Target, a bacterial dTDP-4-dehydrorhamnose 3,5-epimerase: MIDGVLLTPLKRVYHPSGDILHAMKASSPGFHGFGEAYFSLIKKDFIKGWKRHNRLTLNLIVPVGSIRFVICDDRYKENNTPEFLDVIIDKDNYVRLTIPPGVWVCFKGLEETNLLMNIIAEEHDMAESDNIPLEAINFSF
Starting binder, a nanobody, numbered sequentially from its first residue: QVQLQESGGGLVQPGGSLRLSCAASGSLFSLYSLGWYRQPPGKQREWVATILSNGETLYADSVKGRFAISRDNAKNTVYLQMNDLKPEDTAVYYCNAEQDDDESWGQGTQVTVSS
Every structure and every effect described here is computed; none comes from a binding measurement.

The first trial is Glu98→Arg, in CDR3. Introducing this replacement into the binder is predicted to raise its affinity for the target. Glu98 packs against the target's Asn131, and Arg98 does the same, so the listed contacts do not explain the gain. What clearly changes is the side chain's charge, from negative to positive, and its length. Arg98 joins the incumbent.

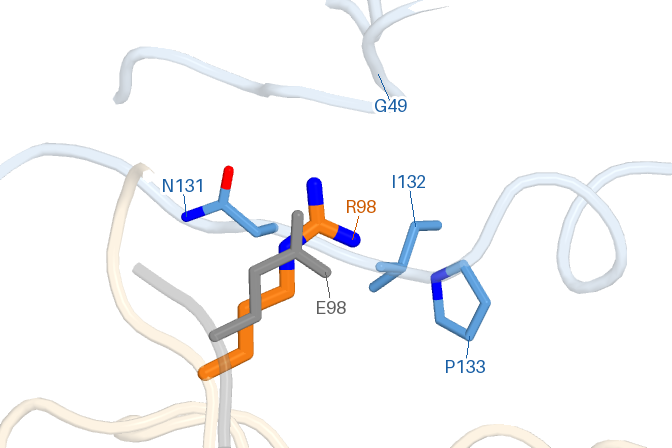
Binder replacement Glu98→Arg near target residues Asn131, Ile132 and Pro133, with the old side chain gray, the new one orange and the target blue. Here and below, any dashes link polar atoms that lie close in one sampled model; the text goes by what most predictions agree on, which may be fewer bonds.

The second trial is Gln99→Asn, the neighboring CDR3 position. The substitution is predicted to be neutral with respect to affinity for the target. Both side chains pack on the target's Met126. With Asn99 in place, the binder's Asp100 also packs on Met126 and hydrogen-bonds to Asn131, yet these additions bring no predicted advantage. The incumbent keeps Gln99.

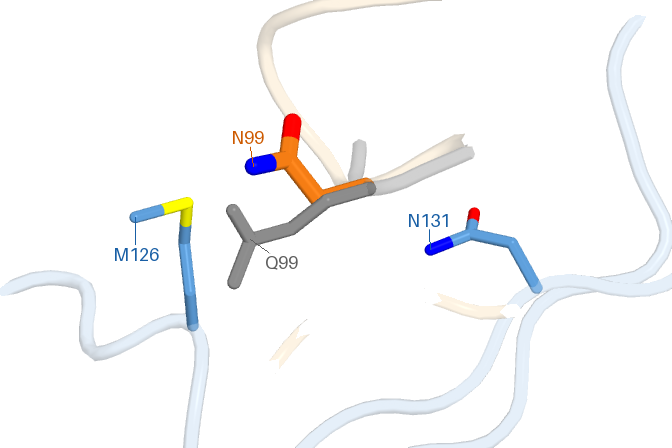
Binder replacement Gln99→Asn beside target residues Met126 and Asn131.

Consider Leu31→Arg, in CDR1. Relative to the incumbent, the predicted affinity of this binder for the target is lowered. Leu31 rests against the target's Ala127, and Arg31 still touches it. A likely reason is polarity: a charged side chain gains less than a greasy one from contact with a small nonpolar residue. Leu31 stays.

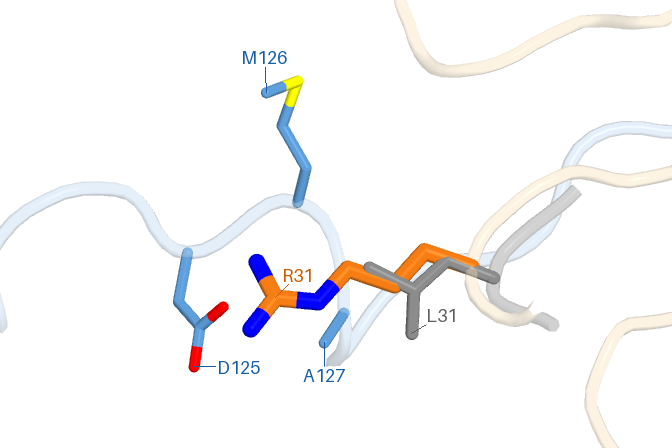
Binder replacement Leu31→Arg near target residues Asp125, Met126 and Ala127.

The fourth trial pairs two CDR3 replacements, Arg98→Asp/Asp100→Glu. In this model, the pair appears to leave the binder much worse at binding the target. Asp98 has only slight contact with the target's Asn131, where Arg98 packs against it. Glu100 keeps the salt bridge to the target's Lys51 and the hydrogen bond to His124, and adds packing on His124. The weakened contact at 98 may contribute, but the trial cannot divide the loss between the two positions. The incumbent is unchanged.

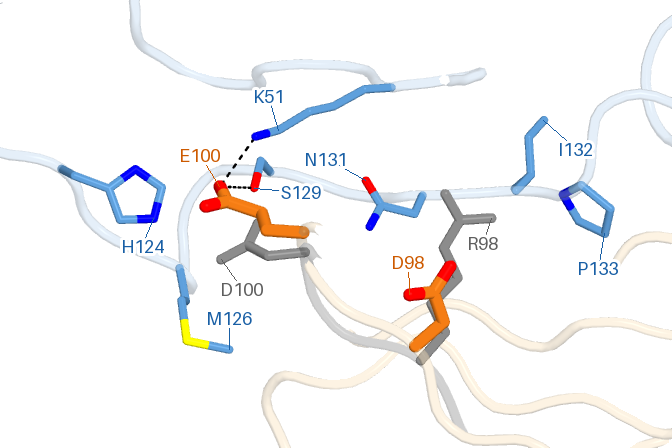
Binder replacements Arg98→Asp/Asp100→Glu near target residues Lys51, His124 and Asn131.

The fifth trial is Asn54→Tyr/Asp100→Ile, one replacement in CDR2 and one in CDR3. In terms of binding the target, the pair presumably makes the binder far inferior to the incumbent. Asn54 makes only marginal contact with the target's Arg52, whereas Asp100 forms a salt bridge with Lys51 and a hydrogen bond with His124. The model does not place either new side chain reliably, so their contacts cannot be read. Isoleucine has no charge with which to replace that salt bridge, a probable part of the loss, though Tyr54 is not tested separately. Both original residues remain.

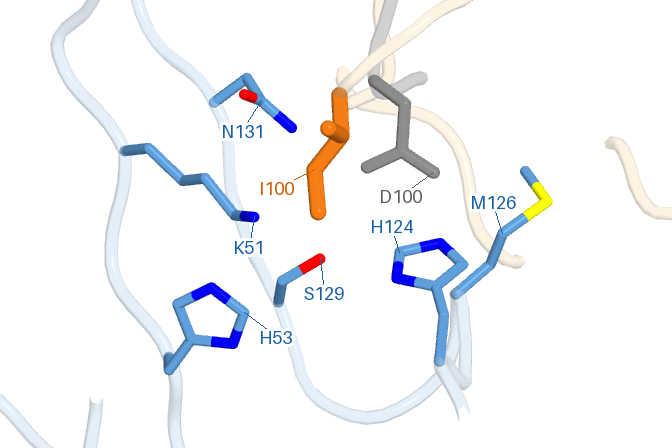
Binder replacement Asp100→Ile near target residues Lys51, His124 and Asn131.

The sixth trial is Leu52→Trp/Arg98→Ser, in CDR2 and CDR3. Introducing this pair into the binder is predicted to lower its affinity for the target severely. In the incumbent, Leu52 packs among the target's Trp104, Asp130 and Ile132, and Arg98 packs on Asn131. Neither new side chain has a dependable modelled position. Tryptophan may be too bulky for the space leucine fills, but the change at 98 could equally be responsible. Leu52 and Arg98 are retained.

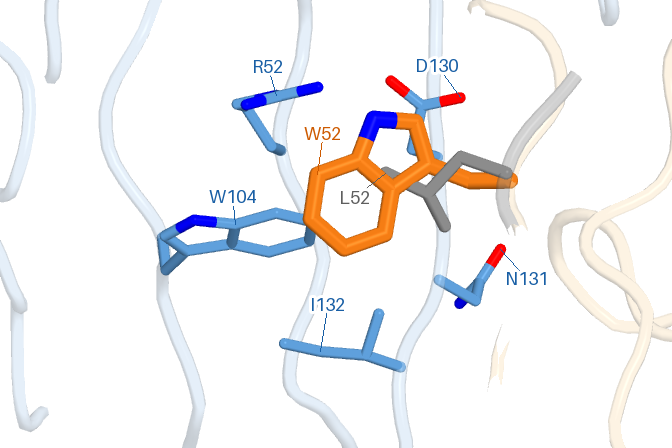
Binder replacement Leu52→Trp near target residues Trp104, Asp130 and Ile132.

The seventh trial is Ser33→Lys/Arg98→Tyr, in CDR1 and CDR3. The double substitution is predicted to reduce affinity for the target by a wide margin. Ser33 hydrogen-bonds to the backbone of the target's Asn131. Lys33 instead bonds to the backbones of Met126 and Ser129 and packs on Asp130, while Tyr98 still packs on Asn131 and the binder's Leu31 gains contact with Met126. More contacts, then, do not mean a better prediction; losing the Asn131 bond may matter, but the two changes are not separated. The incumbent stands.

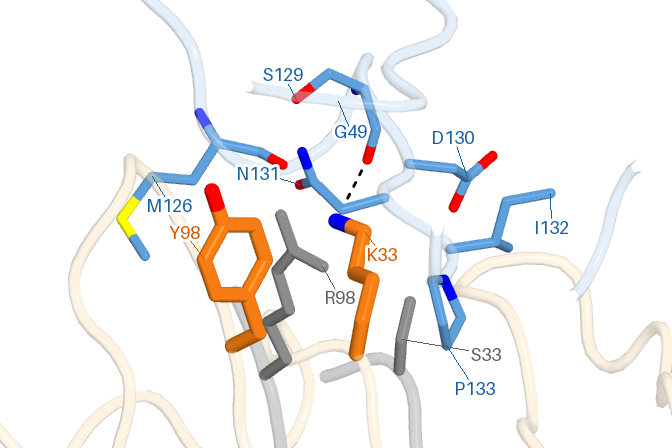
Binder replacements Ser33→Lys/Arg98→Tyr near target residues Met126, Ser129, Asp130 and Asn131.

Consider Glu56→Arg/Gln99→Asn, in CDR2 and CDR3. Relative to the incumbent, the predicted affinity of this binder for the target is greatly lowered. Glu56 forms salt bridges with the target's Arg52 and Lys77. Arg56 places a like charge near both, although it finds a new partner in Asp74. Asn99 keeps its packing on Met126, and Asp100 gains contacts with Lys51 and Asn131. Charge repulsion at 56 is the likelier cause, since Gln99→Asn alone is neutral in the second trial. Neither replacement is adopted.

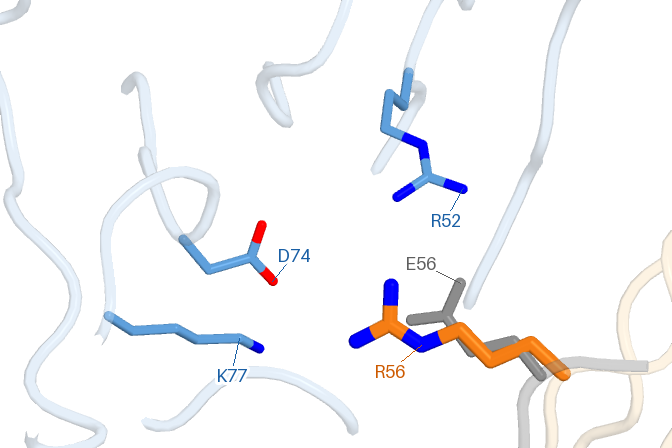
Binder replacement Glu56→Arg near target residues Arg52, Asp74 and Lys77.

The ninth trial is Leu28→Gly/Arg98→Trp, in CDR1 and CDR3. In this model, the pair appears to leave the binder no better or worse at binding the target. Leu28 only grazes the target's Met126, and Gly28 has no steady contact at all. Trp98 keeps the packing on Asn131 and extends it to Ile132. That broad aromatic surface yields no net predicted gain, though an effect at one position could mask the other. The incumbent keeps Leu28 and Arg98.

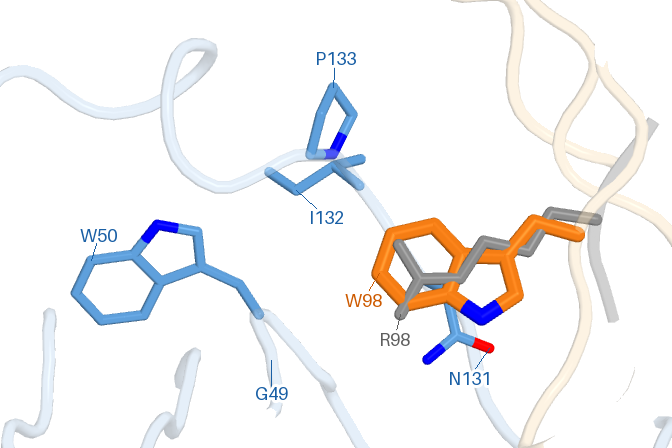
Binder replacement Arg98→Trp near target residues Asn131, Ile132 and Pro133.

The tenth trial is Asp100→Tyr, in CDR3. In terms of binding the target, this replacement presumably makes the binder far inferior to the incumbent. Asp100 holds the target's Lys51 by a salt bridge and His124 by a hydrogen bond. Tyr100 packs on both residues but offers no negative charge to Lys51, which probably accounts for much of the loss. Asp100 stays.

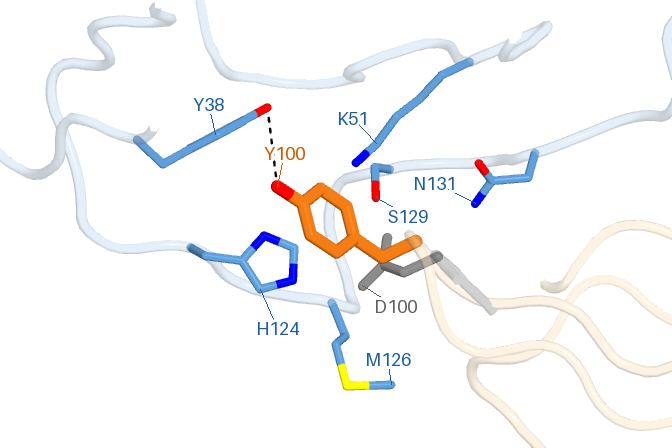
Binder replacement Asp100→Tyr near target residues Lys51 and His124.

The eleventh trial is Leu58→Trp, in CDR2. Introducing this replacement into the binder is predicted to raise its affinity for the target. Leu58 packs on the target's Ile132 alone; Trp58 reaches Trp104, Ile132, Ala136 and Ile137. The larger aromatic side chain probably helps by covering more of this largely nonpolar patch. Trp58 enters the incumbent alongside Arg98.

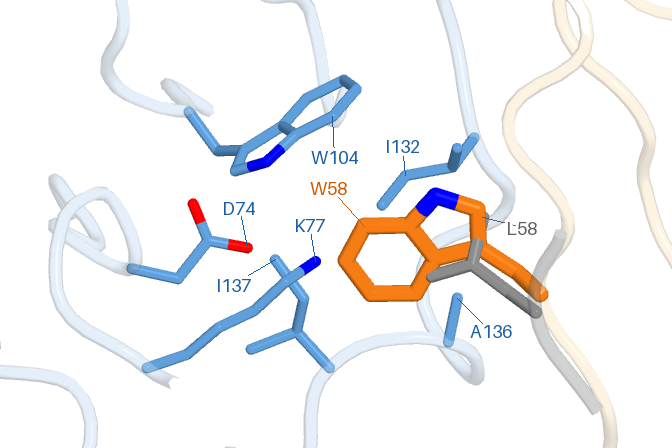
Binder replacement Leu58→Trp near target residues Trp104, Ile132, Ala136 and Ile137.

The twelfth trial is Ser33→Leu, in CDR1. The substitution is predicted to reduce affinity for the target sharply. Ser33 bonds to the backbone of the target's Asn131; Leu33 can only pack against that residue. The bond from the binder's Asp100 backbone to Asn131 also disappears, as does the contact between Trp58 and the target's Ile137. The loss fits a need for a small polar side chain here. Ser33 is kept.

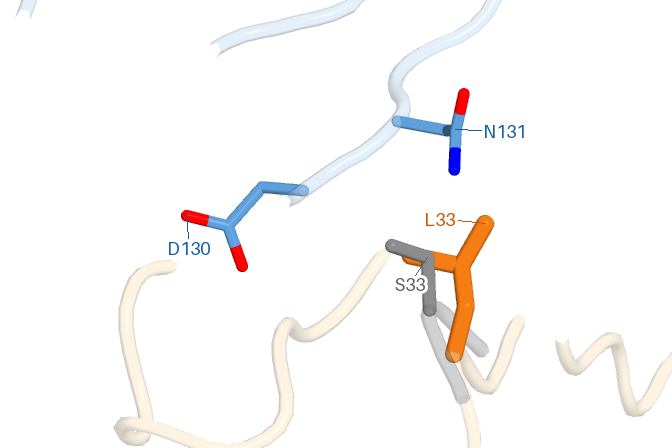
Binder replacement Ser33→Leu near target residues Asp130 and Asn131.

Consider Gln99→Leu, in CDR3. Relative to the incumbent, the predicted affinity of this binder for the target is neither raised nor lowered. Gln99 packs on the target's Met126 and hydrogen-bonds to its backbone; Leu99 keeps only the packing. The binder's Asp100 gains contact with Met126 but loses its backbone bond to Asn131. Nonpolar contact with Met126 may offset the lost polar interactions. Gln99 remains.

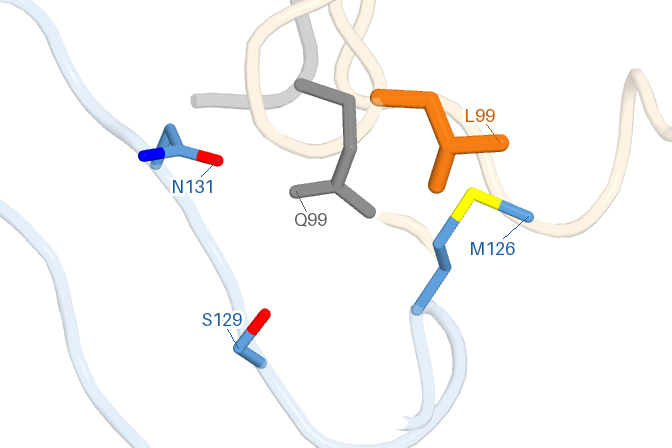
Binder replacement Gln99→Leu near target residues Met126, Ser129 and Asn131.

The fourteenth trial is Glu56→Arg, now without a second change. In this model, the replacement appears to leave the binder worse at binding the target. The salt bridges to the target's Arg52 and Lys77 give way to like charges, with Asp74 again the new partner, and Trp58 loses its contact with Ile137. Repulsion from the two basic residues is the probable reason. Glu56 stays in the incumbent.

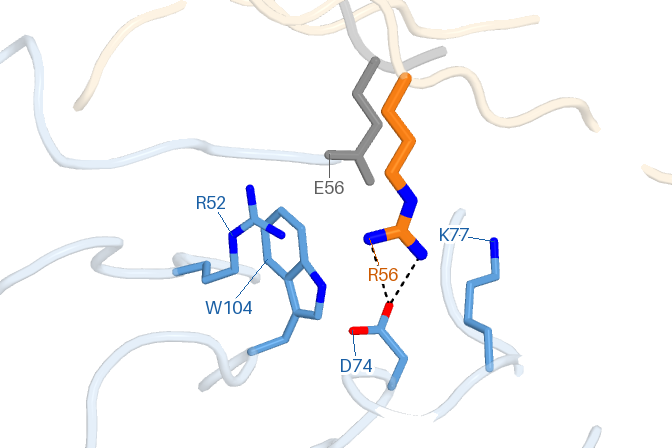
Binder replacement Glu56→Arg near target residues Arg52, Asp74, Lys77 and Trp104.

The fifteenth trial is Leu52→Ile/Ser53→Lys, both in CDR2. In terms of binding the target, the pair presumably makes the binder superior to the incumbent. Ile52 keeps Leu52's packing on the target's Asp130 but gives up Trp104. Ser53 hardly meets Asp130, whereas Lys53 forms a salt bridge with it, bonds to the backbones of Met126 and Ser129, and packs on Ala127. Gln99 gains a hydrogen bond to Ser129, while Trp58 loses Ile137. Lysine's new charge pairing is a plausible source of the gain, but the two replacements are not tested apart. Both are carried forward.

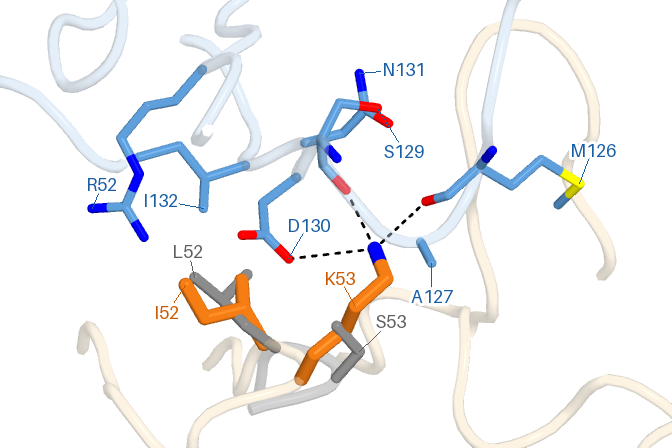
Binder replacements Leu52→Ile/Ser53→Lys near target residues Met126, Ala127, Ser129 and Asp130.

This design, with Arg98, Trp58, Ile52 and Lys53, is the best overall, and its predicted affinity is far above that of the starting binder.
Best binder: QVQLQESGGGLVQPGGSLRLSCAASGSLFSLYSLGWYRQPPGKQREWVATIIKNGETWYADSVKGRFAISRDNAKNTVYLQMNDLKPEDTAVYYCNARQDDDESWGQGTQVTVSS

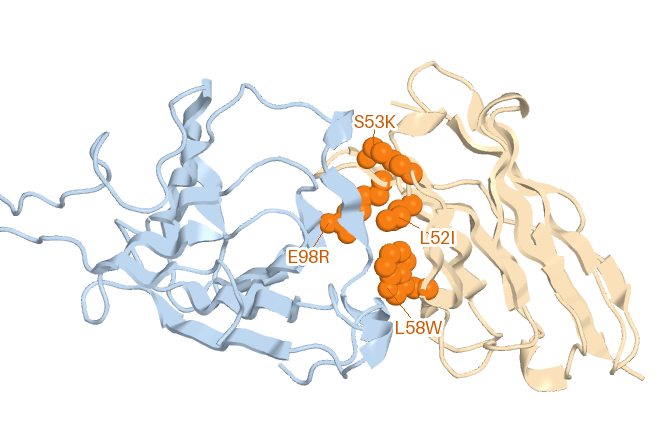
The whole complex, target pale blue and binder pale orange, with side chains that differ from the starting binder shown as orange spheres.

For this target, the predictions favor matching charge and size position by position. Asp100 should stay: it pairs with the target's Lys51 and His124, tyrosine alone is costly, and glutamate and isoleucine fail in paired trials. Glu56 suits the basic pair Arg52 and Lys77, where arginine is unfavorable. Position 33 wants a small polar side chain that can bond to the Asn131 backbone, and leucine there is a serious loss. Position 31 favors leucine over arginine against Ala127.

Position 58 rewards a large aromatic side chain over the patch around Trp104, Ile132 and Ala136. Position 98 prefers arginine to glutamate for reasons the contacts leave open; its other variants are tested only in pairs. Position 99 is forgiving, provided packing on Met126 survives. Isoleucine at 52 and lysine at 53 are favored together, with their separate shares unknown, and tryptophan at 52 is a doubtful choice seen only in a failed pair. Above all, the predictions advise against giving up the acidic contacts to Lys51, Arg52 and Lys77, or the small polar residue facing Asn131, in exchange for bulk.